The target is a SET domain-containing protein from an Acidobacteriota bacterium.

Target sequence: MGTRSAKLDVLLTNGRKGLFAVASIAKDEILIDLNGEETLSSPTKRSLQIGEGKHAFGGEETVGYLNHGCEPNVFLDFSCLRVRALRDIRAGEEVKINYAATEYEMHDSFQCDCGSPACLRMIRGFKFLTRDQQLKLKPYLAPYLLTRLDGEA

Starting binder sequence: QLSPEVQARIDEASARARRLAEKHGLEVTILLRETDPTPPEAEEQVAEEPDLEALAESADPDAALDVVKPPAAEENGRGVQLVAIFLRKLPQ

All structures and binding outcomes here are computed predictions, not measurements.

## Trial 1

Binder L31 rests against target L11 and F20, and binder F86 against target A91 and G92. If we change L to Y at position 31 and F to W at position 86, does the binder hold on any differently?

Result: Yes, its predicted hold weakens. The starting design remains the reference, the best design so far, on which each trial builds. The variant cannot be placed reliably, perhaps because the larger rings fit poorly.

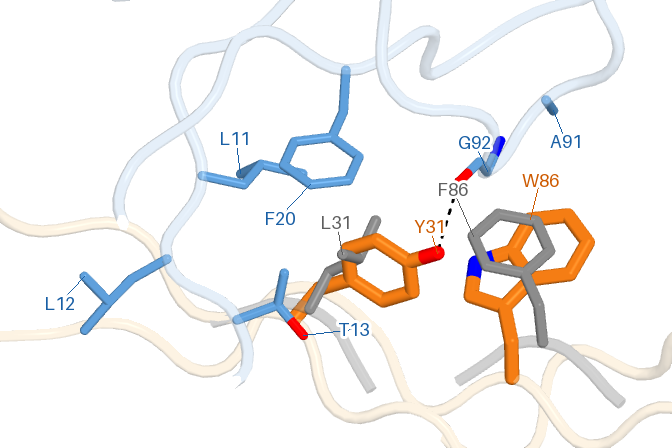
L to Y at position 31 and F to W at position 86 near target L11, F20 and A91, with old side chains gray, new ones orange and target residues blue. The close-ups each come from a single predicted structure, whose polar contacts are dashed; the description keeps to bonds found in a majority of the models.

## Trial 2

Binder R33 forms a salt bridge with target D9 and, like binder V83, touches target L11. True or false: R to Y at position 33 with V to Y at position 83 favors binding.

Result: False; predicted binding falls, and the reference stays. No dependable complex emerges. Losing the charge pair or crowding target L11 could be responsible.

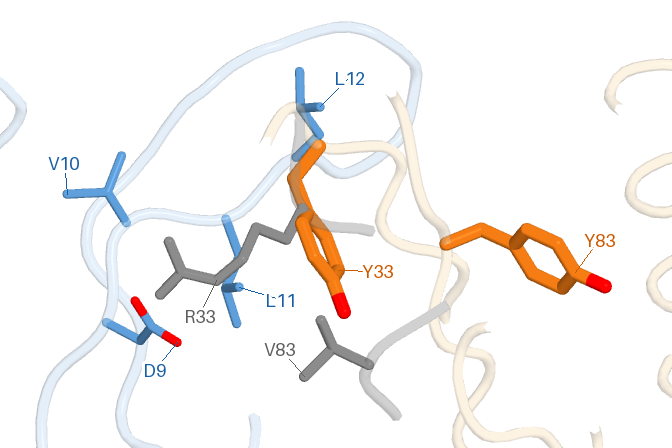
R to Y at position 33 and V to Y at position 83, overlaid on the reference pose near target D9 and L11.

## Trial 3

Binder L31 contacts target L11 and F20, while binder F86 meets target A91 and G92. Should we prioritize L to M at position 31 with F to Y at position 86?

Result: No; expected binding falls, so neither is kept. Both substitutions are conservative, yet the binder's placement becomes uncertain, leaving no contacts to explain why.

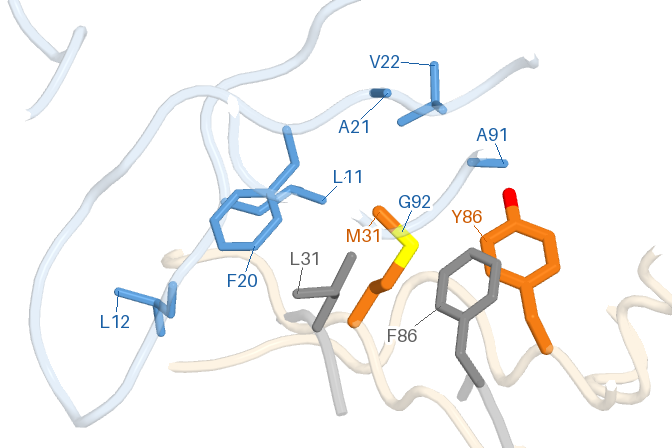
L to M at position 31 and F to Y at position 86, near target L11, F20, A91 and G92.

## Trial 4

Binder E34 touches target L12 and forms a salt bridge with target K17; binder V80 grazes the same leucine. After E to Q at position 34 and V to A at position 80, does binding go down?

Result: Yes, it is predicted to drop, and the reference stands. No reliable arrangement is found. Glutamine cannot form the salt bridge, a plausible cause, though the alanine may contribute.

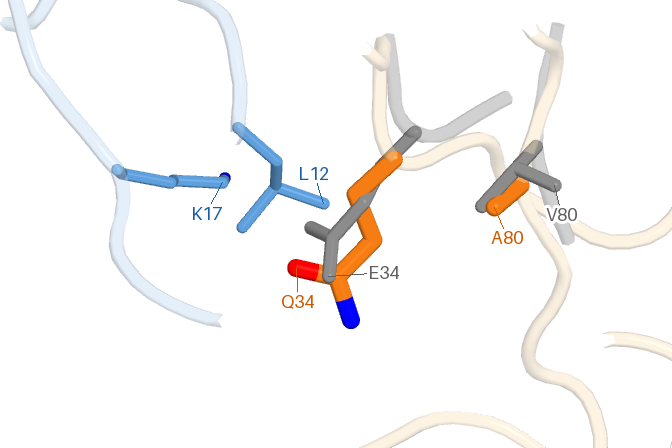
E to Q at position 34 and V to A at position 80, beside target L12 and K17.

## Trial 5

Binder R33 engages target D9 and L11, and binder loop residue D62 lies against target R90. Does R to F at position 33 with D to Y at position 62 compromise binding?

Result: Yes, modelled binding suffers, and both are dropped. The binder's position is unresolved; aromatic rings may be poor replacements for charges facing oppositely charged target residues.

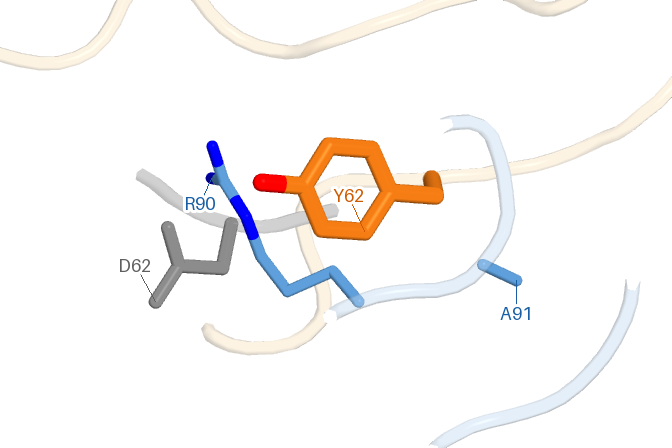
D to Y at position 62, overlaid on the reference pose near target R90 and A91.

## Trial 6

Binder E27, in the first strand, and L87, in the fourth, make no lasting target contact. If we change E to D at position 27 and L to R at position 87, does the binder hold on any differently?

Result: Yes, it is predicted to hold far better, and this variant becomes the reference. The binder shifts, and its D27 forms a salt bridge with target R90. Binder R87 lies against that arginine despite their like charges and hydrogen-bonds to the backbone of target A91, a role previously filled by binder R88.

Binder T29, D62 and I85 gain contacts with target G92, S24 and V22, respectively, while binder I30, D62 and F86 lose theirs with target T13, R90 and G92. The aspartate may help the two arginines sit together, but neither substitution can be credited alone.

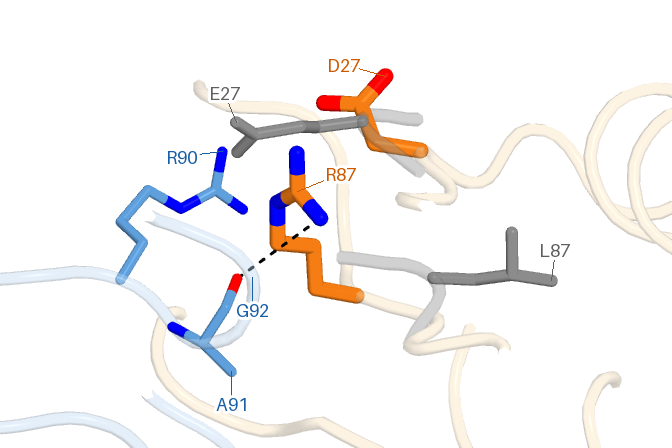
E to D at position 27 and L to R at position 87 near target R90, A91 and G92, with the old binder overlaid on the new pose.

## Trial 7

Binder H24 and E57 sit in helices, without persistent target contacts. True or false: H to Y at position 24 with E to A at position 57 favors binding.

Result: False; predicted binding is about the same, and the reference is retained. Neither new residue engages the target, which probably explains the indifference.

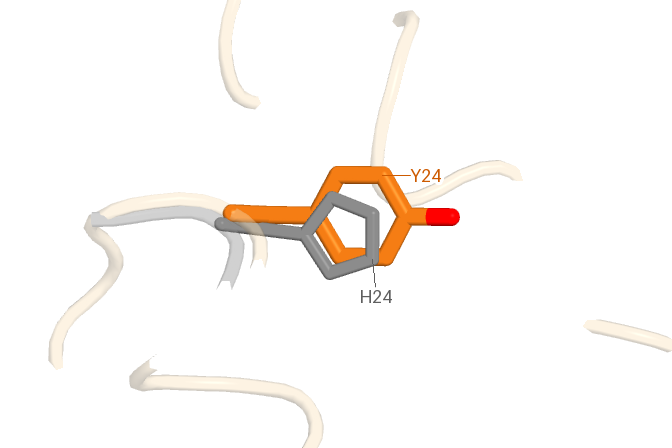
H to Y at position 24, with no target residue near enough to draw.

## Trial 8

In the binder's first strand, L31 meets target L11 and F20, and E34 meets target L12 and K17. Should we prioritize L to Y at position 31 with E to Q at position 34?

Result: No; computed binding falls sharply, so both are rejected. The tyrosine keeps leucine's partners, reaches target T13 and hydrogen-bonds to the backbone of target G92, which binder T29 no longer touches. The glutamine only brushes target K17. The lost salt bridge and disturbed packing may outweigh the additions.

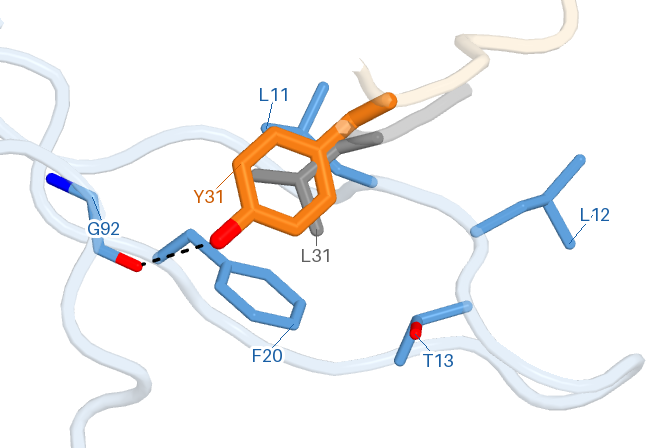
L to Y at position 31, among target L11, T13, F20 and G92.

## Trial 9

Binder L32 touches target L12, and their backbones hydrogen-bond; binder R88 makes a backbone hydrogen bond with target R90. After L to A at position 32 and R to Y at position 88, does binding go down?

Result: Yes, predicted binding declines, and the reference stays. Those contacts all survive, and binder D62 merely changes how it hydrogen-bonds to target S24, so the contacts do not explain the decline.

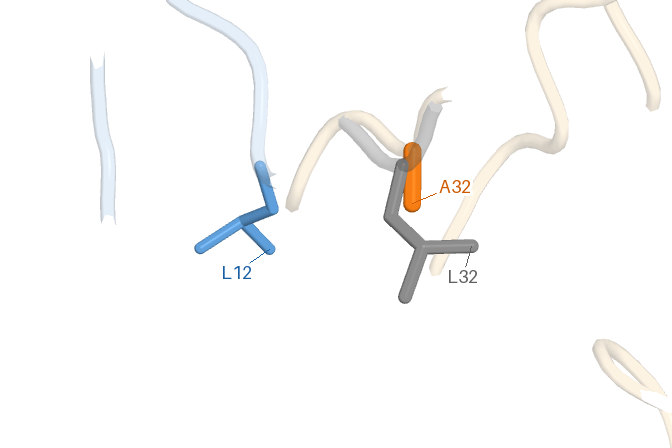
L to A at position 32, beside target L12.

## Trial 10

Binder L31 sits against target L11 and F20, while binder A64, in the second strand, skims target A91. Does L to T at position 31 with A to W at position 64 compromise binding?

Result: Yes, modelled binding weakens, and neither is kept. Threonine retains both partners, tryptophan presses against target A23 and A91, and binder T29 gains a hydrogen bond to the backbone of target G92. The small, polar threonine may cover the hydrophobic patch less well, or tryptophan may be too bulky.

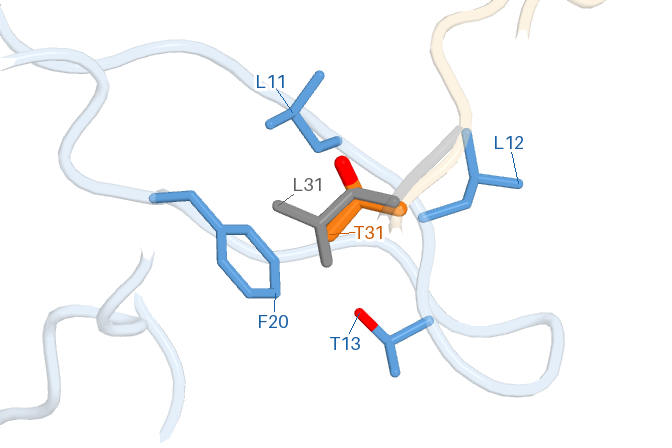
L to T at position 31, near target L11 and F20.

## Trial 11

Binder L32 lies along target L12, and binder loop residue L90 along target R90. If we change L to Q at position 32 and L to E at position 90, does the binder hold on any differently?

Result: Not really; the predicted hold is similar, and the reference stands. Glutamine loses the packing but keeps the backbone hydrogen bond to target L12, while glutamate adds a salt bridge to target R90. The effects may cancel, or both may be small.

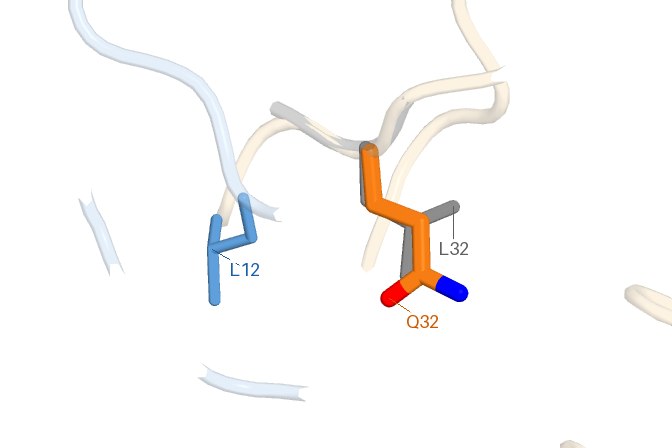
L to Q at position 32, beside target L12.

## Trial 12

Binder R87 contacts target R90 and the backbone of target A91; binder K89 just reaches target R90. True or false: R to Y at position 87 with K to E at position 89 favors binding.

Result: False; predicted binding is far worse, and both are discarded. No trustworthy complex forms. Tyrosine probably cannot reproduce arginine's interactions, although the charge reversal at position 89 may also matter.

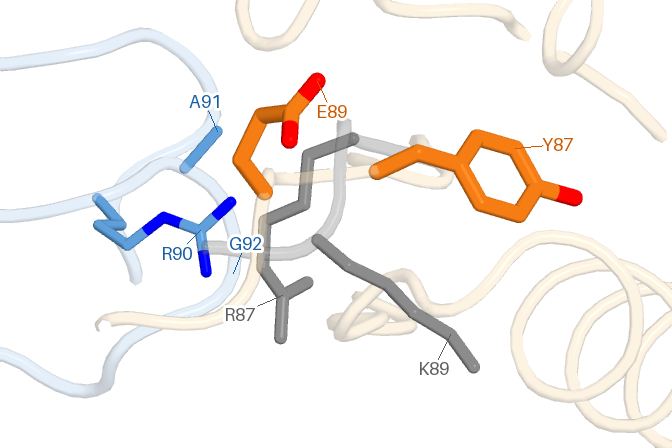
R to Y at position 87 and K to E at position 89, overlaid on the reference pose near target R90, A91 and G92.

## Trial 13

Binder L31 covers target L11 and F20, and binder E34 touches target L12 and pairs with target K17. Should we prioritize L to F at position 31 with E to Y at position 34?

Result: No; expected binding falls, and the reference remains. Phenylalanine additionally reaches target T13 and G92, but tyrosine only grazes target L12 and K17. Binder T29 loses its packing, binder R87 loses its hydrogen bond, and binder R78 approaches the like-charged target K17. Leaving that lysine without an acidic partner is one likely cost.

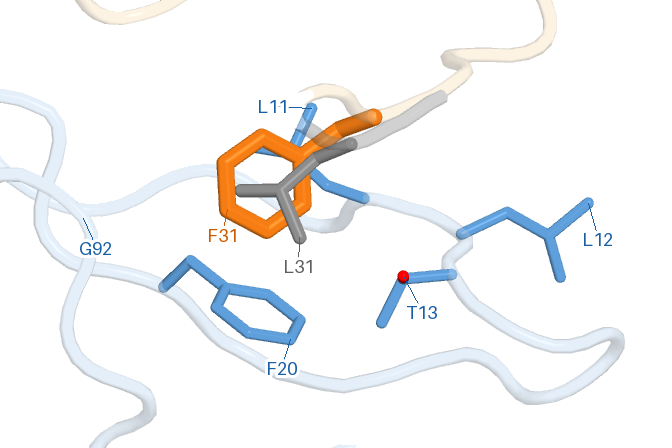
L to F at position 31, among target L11, T13, F20 and G92.

## Trial 14

Binder R33 contacts target D9 and L11, and binder R87 contacts target R90 and A91. After R to M at position 33 and R to D at position 87, does binding go down?

Result: Yes, predicted binding drops steeply, so neither is kept. The binder cannot be positioned with confidence. Aspartate complements the charge of target R90 but may be too short to replace arginine's contacts, and methionine cannot form a salt bridge with target D9.

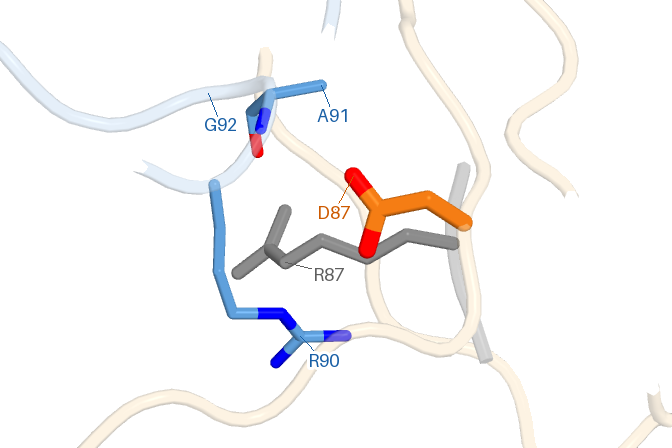
R to D at position 87, overlaid on the reference pose near target R90, A91 and G92.

## Trial 15

Binder A64 lightly touches target A91, and binder D66, on the same strand, has no consistent target partner. Does A to S at position 64 with D to K at position 66 compromise binding?

Result: No, it is a predicted improvement and becomes the reference. Serine brushes target V22, A23, S24 and A91. Lysine lies against target V22 and forms a salt bridge with target D9, while binder D62 loses its backbone hydrogen bond to target S24. Broader coverage around target V22 may explain the gain, with the charge pair's share uncertain.

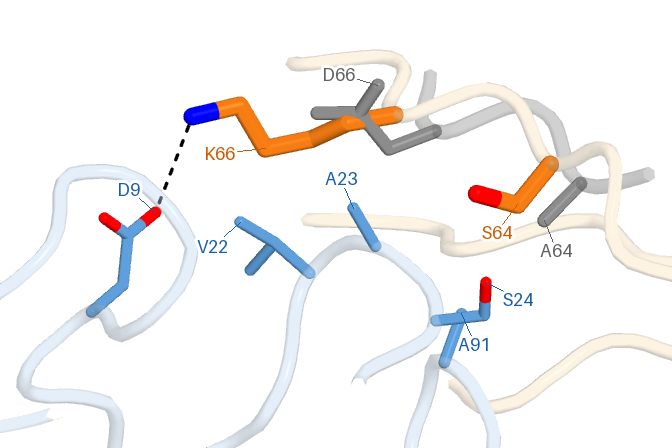
A to S at position 64 and D to K at position 66, near target D9, V22, A23, S24 and A91.

## Trial 16

Binder K66 contacts target D9 and V22, while binder G79 makes no regular target contact. If we change K to E at position 66 and G to A at position 79, does the binder hold on any differently?

Result: Not really; the computed hold is similar, and the reference stays. Glutamate sits near the like-charged target D9 but still rests on target V22. Alanine adds no contact, and binder E34 gains packing against target K17. Reaching the valine may therefore matter more than charge at position 66.

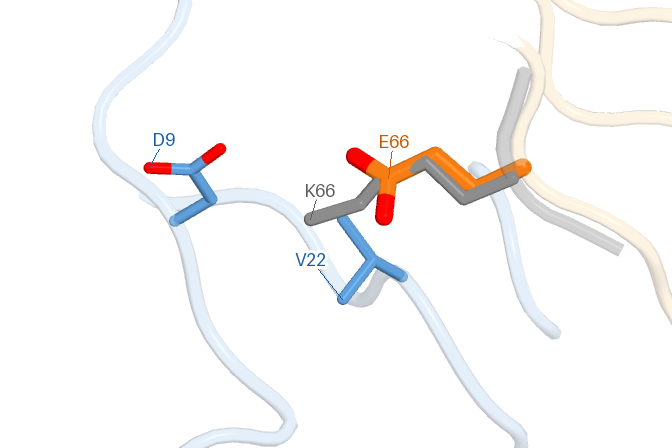
K to E at position 66, beside target D9 and V22.

## Trial 17

Binder I85 nestles against target V22, A91 and G92, and binder L90 against target R90. True or false: I to F at position 85 with L to E at position 90 favors binding.

Result: False; predicted binding weakens, and both are dropped. Phenylalanine also reaches target L11, and glutamate trades packing for a salt bridge with target R90. However, binder L32 and D62 lose packing against target L12 and S24, and binder K66 loses its salt bridge. Since the glutamate is tolerated in trial 11, the bulky ring is the likelier cause.

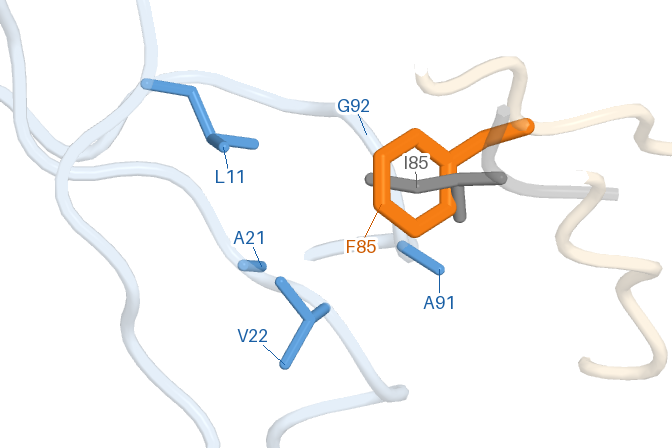
I to F at position 85, among target L11, V22, A91 and G92.

## Trial 18

Binder S64 skims target V22, A23, S24 and A91, and binder K66 meets target D9 and V22. Should we prioritize S to G at position 64 with K to E at position 66?

Result: No; expected binding falls, and the reference stands. Glycine grazes only target A91, while glutamate keeps target V22 but faces the like-charged target D9. Binder D27 loses its salt bridge and binder R87 its hydrogen bond. Binder D60 bonds to target S24 as binder D62 moves toward target R90 and D88. Given trial 16, glycine is the likelier cause, perhaps by loosening the strand.

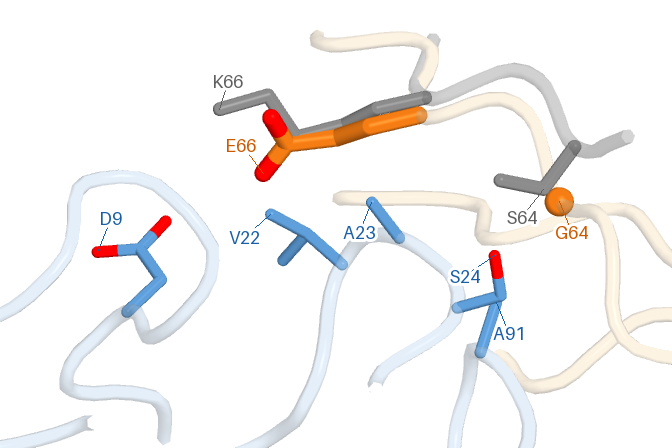
S to G at position 64 and K to E at position 66, near target D9, V22, S24 and A91.

## What the predictions favor

The best design overall comes from trial 15: QLSPEVQARIDEASARARRLAEKHGLDVTILLRETDPTPPEAEEQVAEEPDLEALAESADPDASLKVVKPPAAEENGRGVQLVAIFRRKLPQ

It carries E to D at position 27, A to S at position 64, D to K at position 66 and L to R at position 87, and is predicted to bind far better than the start.

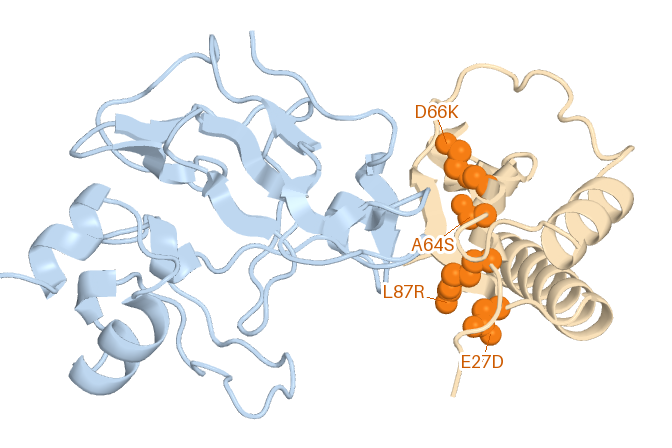
The final complex, with the target pale blue, the binder pale orange and side chains that differ from the start as orange spheres.

Because substitutions come in pairs, preferences at single positions are inferences. Along the binder's first strand, the predictions favor leucine at 31 against target L11 and F20, backbone pairing between position 32 and target L12, and glutamate at 34 for target K17. Binder R33 and V83 also cover target L11, and every variant replacing them fares worse.

Around target R90, A91 and G92, the predictions favor aspartate at binder position 27 together with arginine at 87, supported by isoleucine at 85. Near target V22, they favor a small serine at binder position 64 and a long side chain at 66, whose charge seems less important.

They argue against aromatic rings at binder positions 31, 33, 83 and 85, removing the charge at 34, replacing the arginine at 87, and glycine or tryptophan at 64. Extra contacts from a larger ring do not by themselves mean better predicted binding.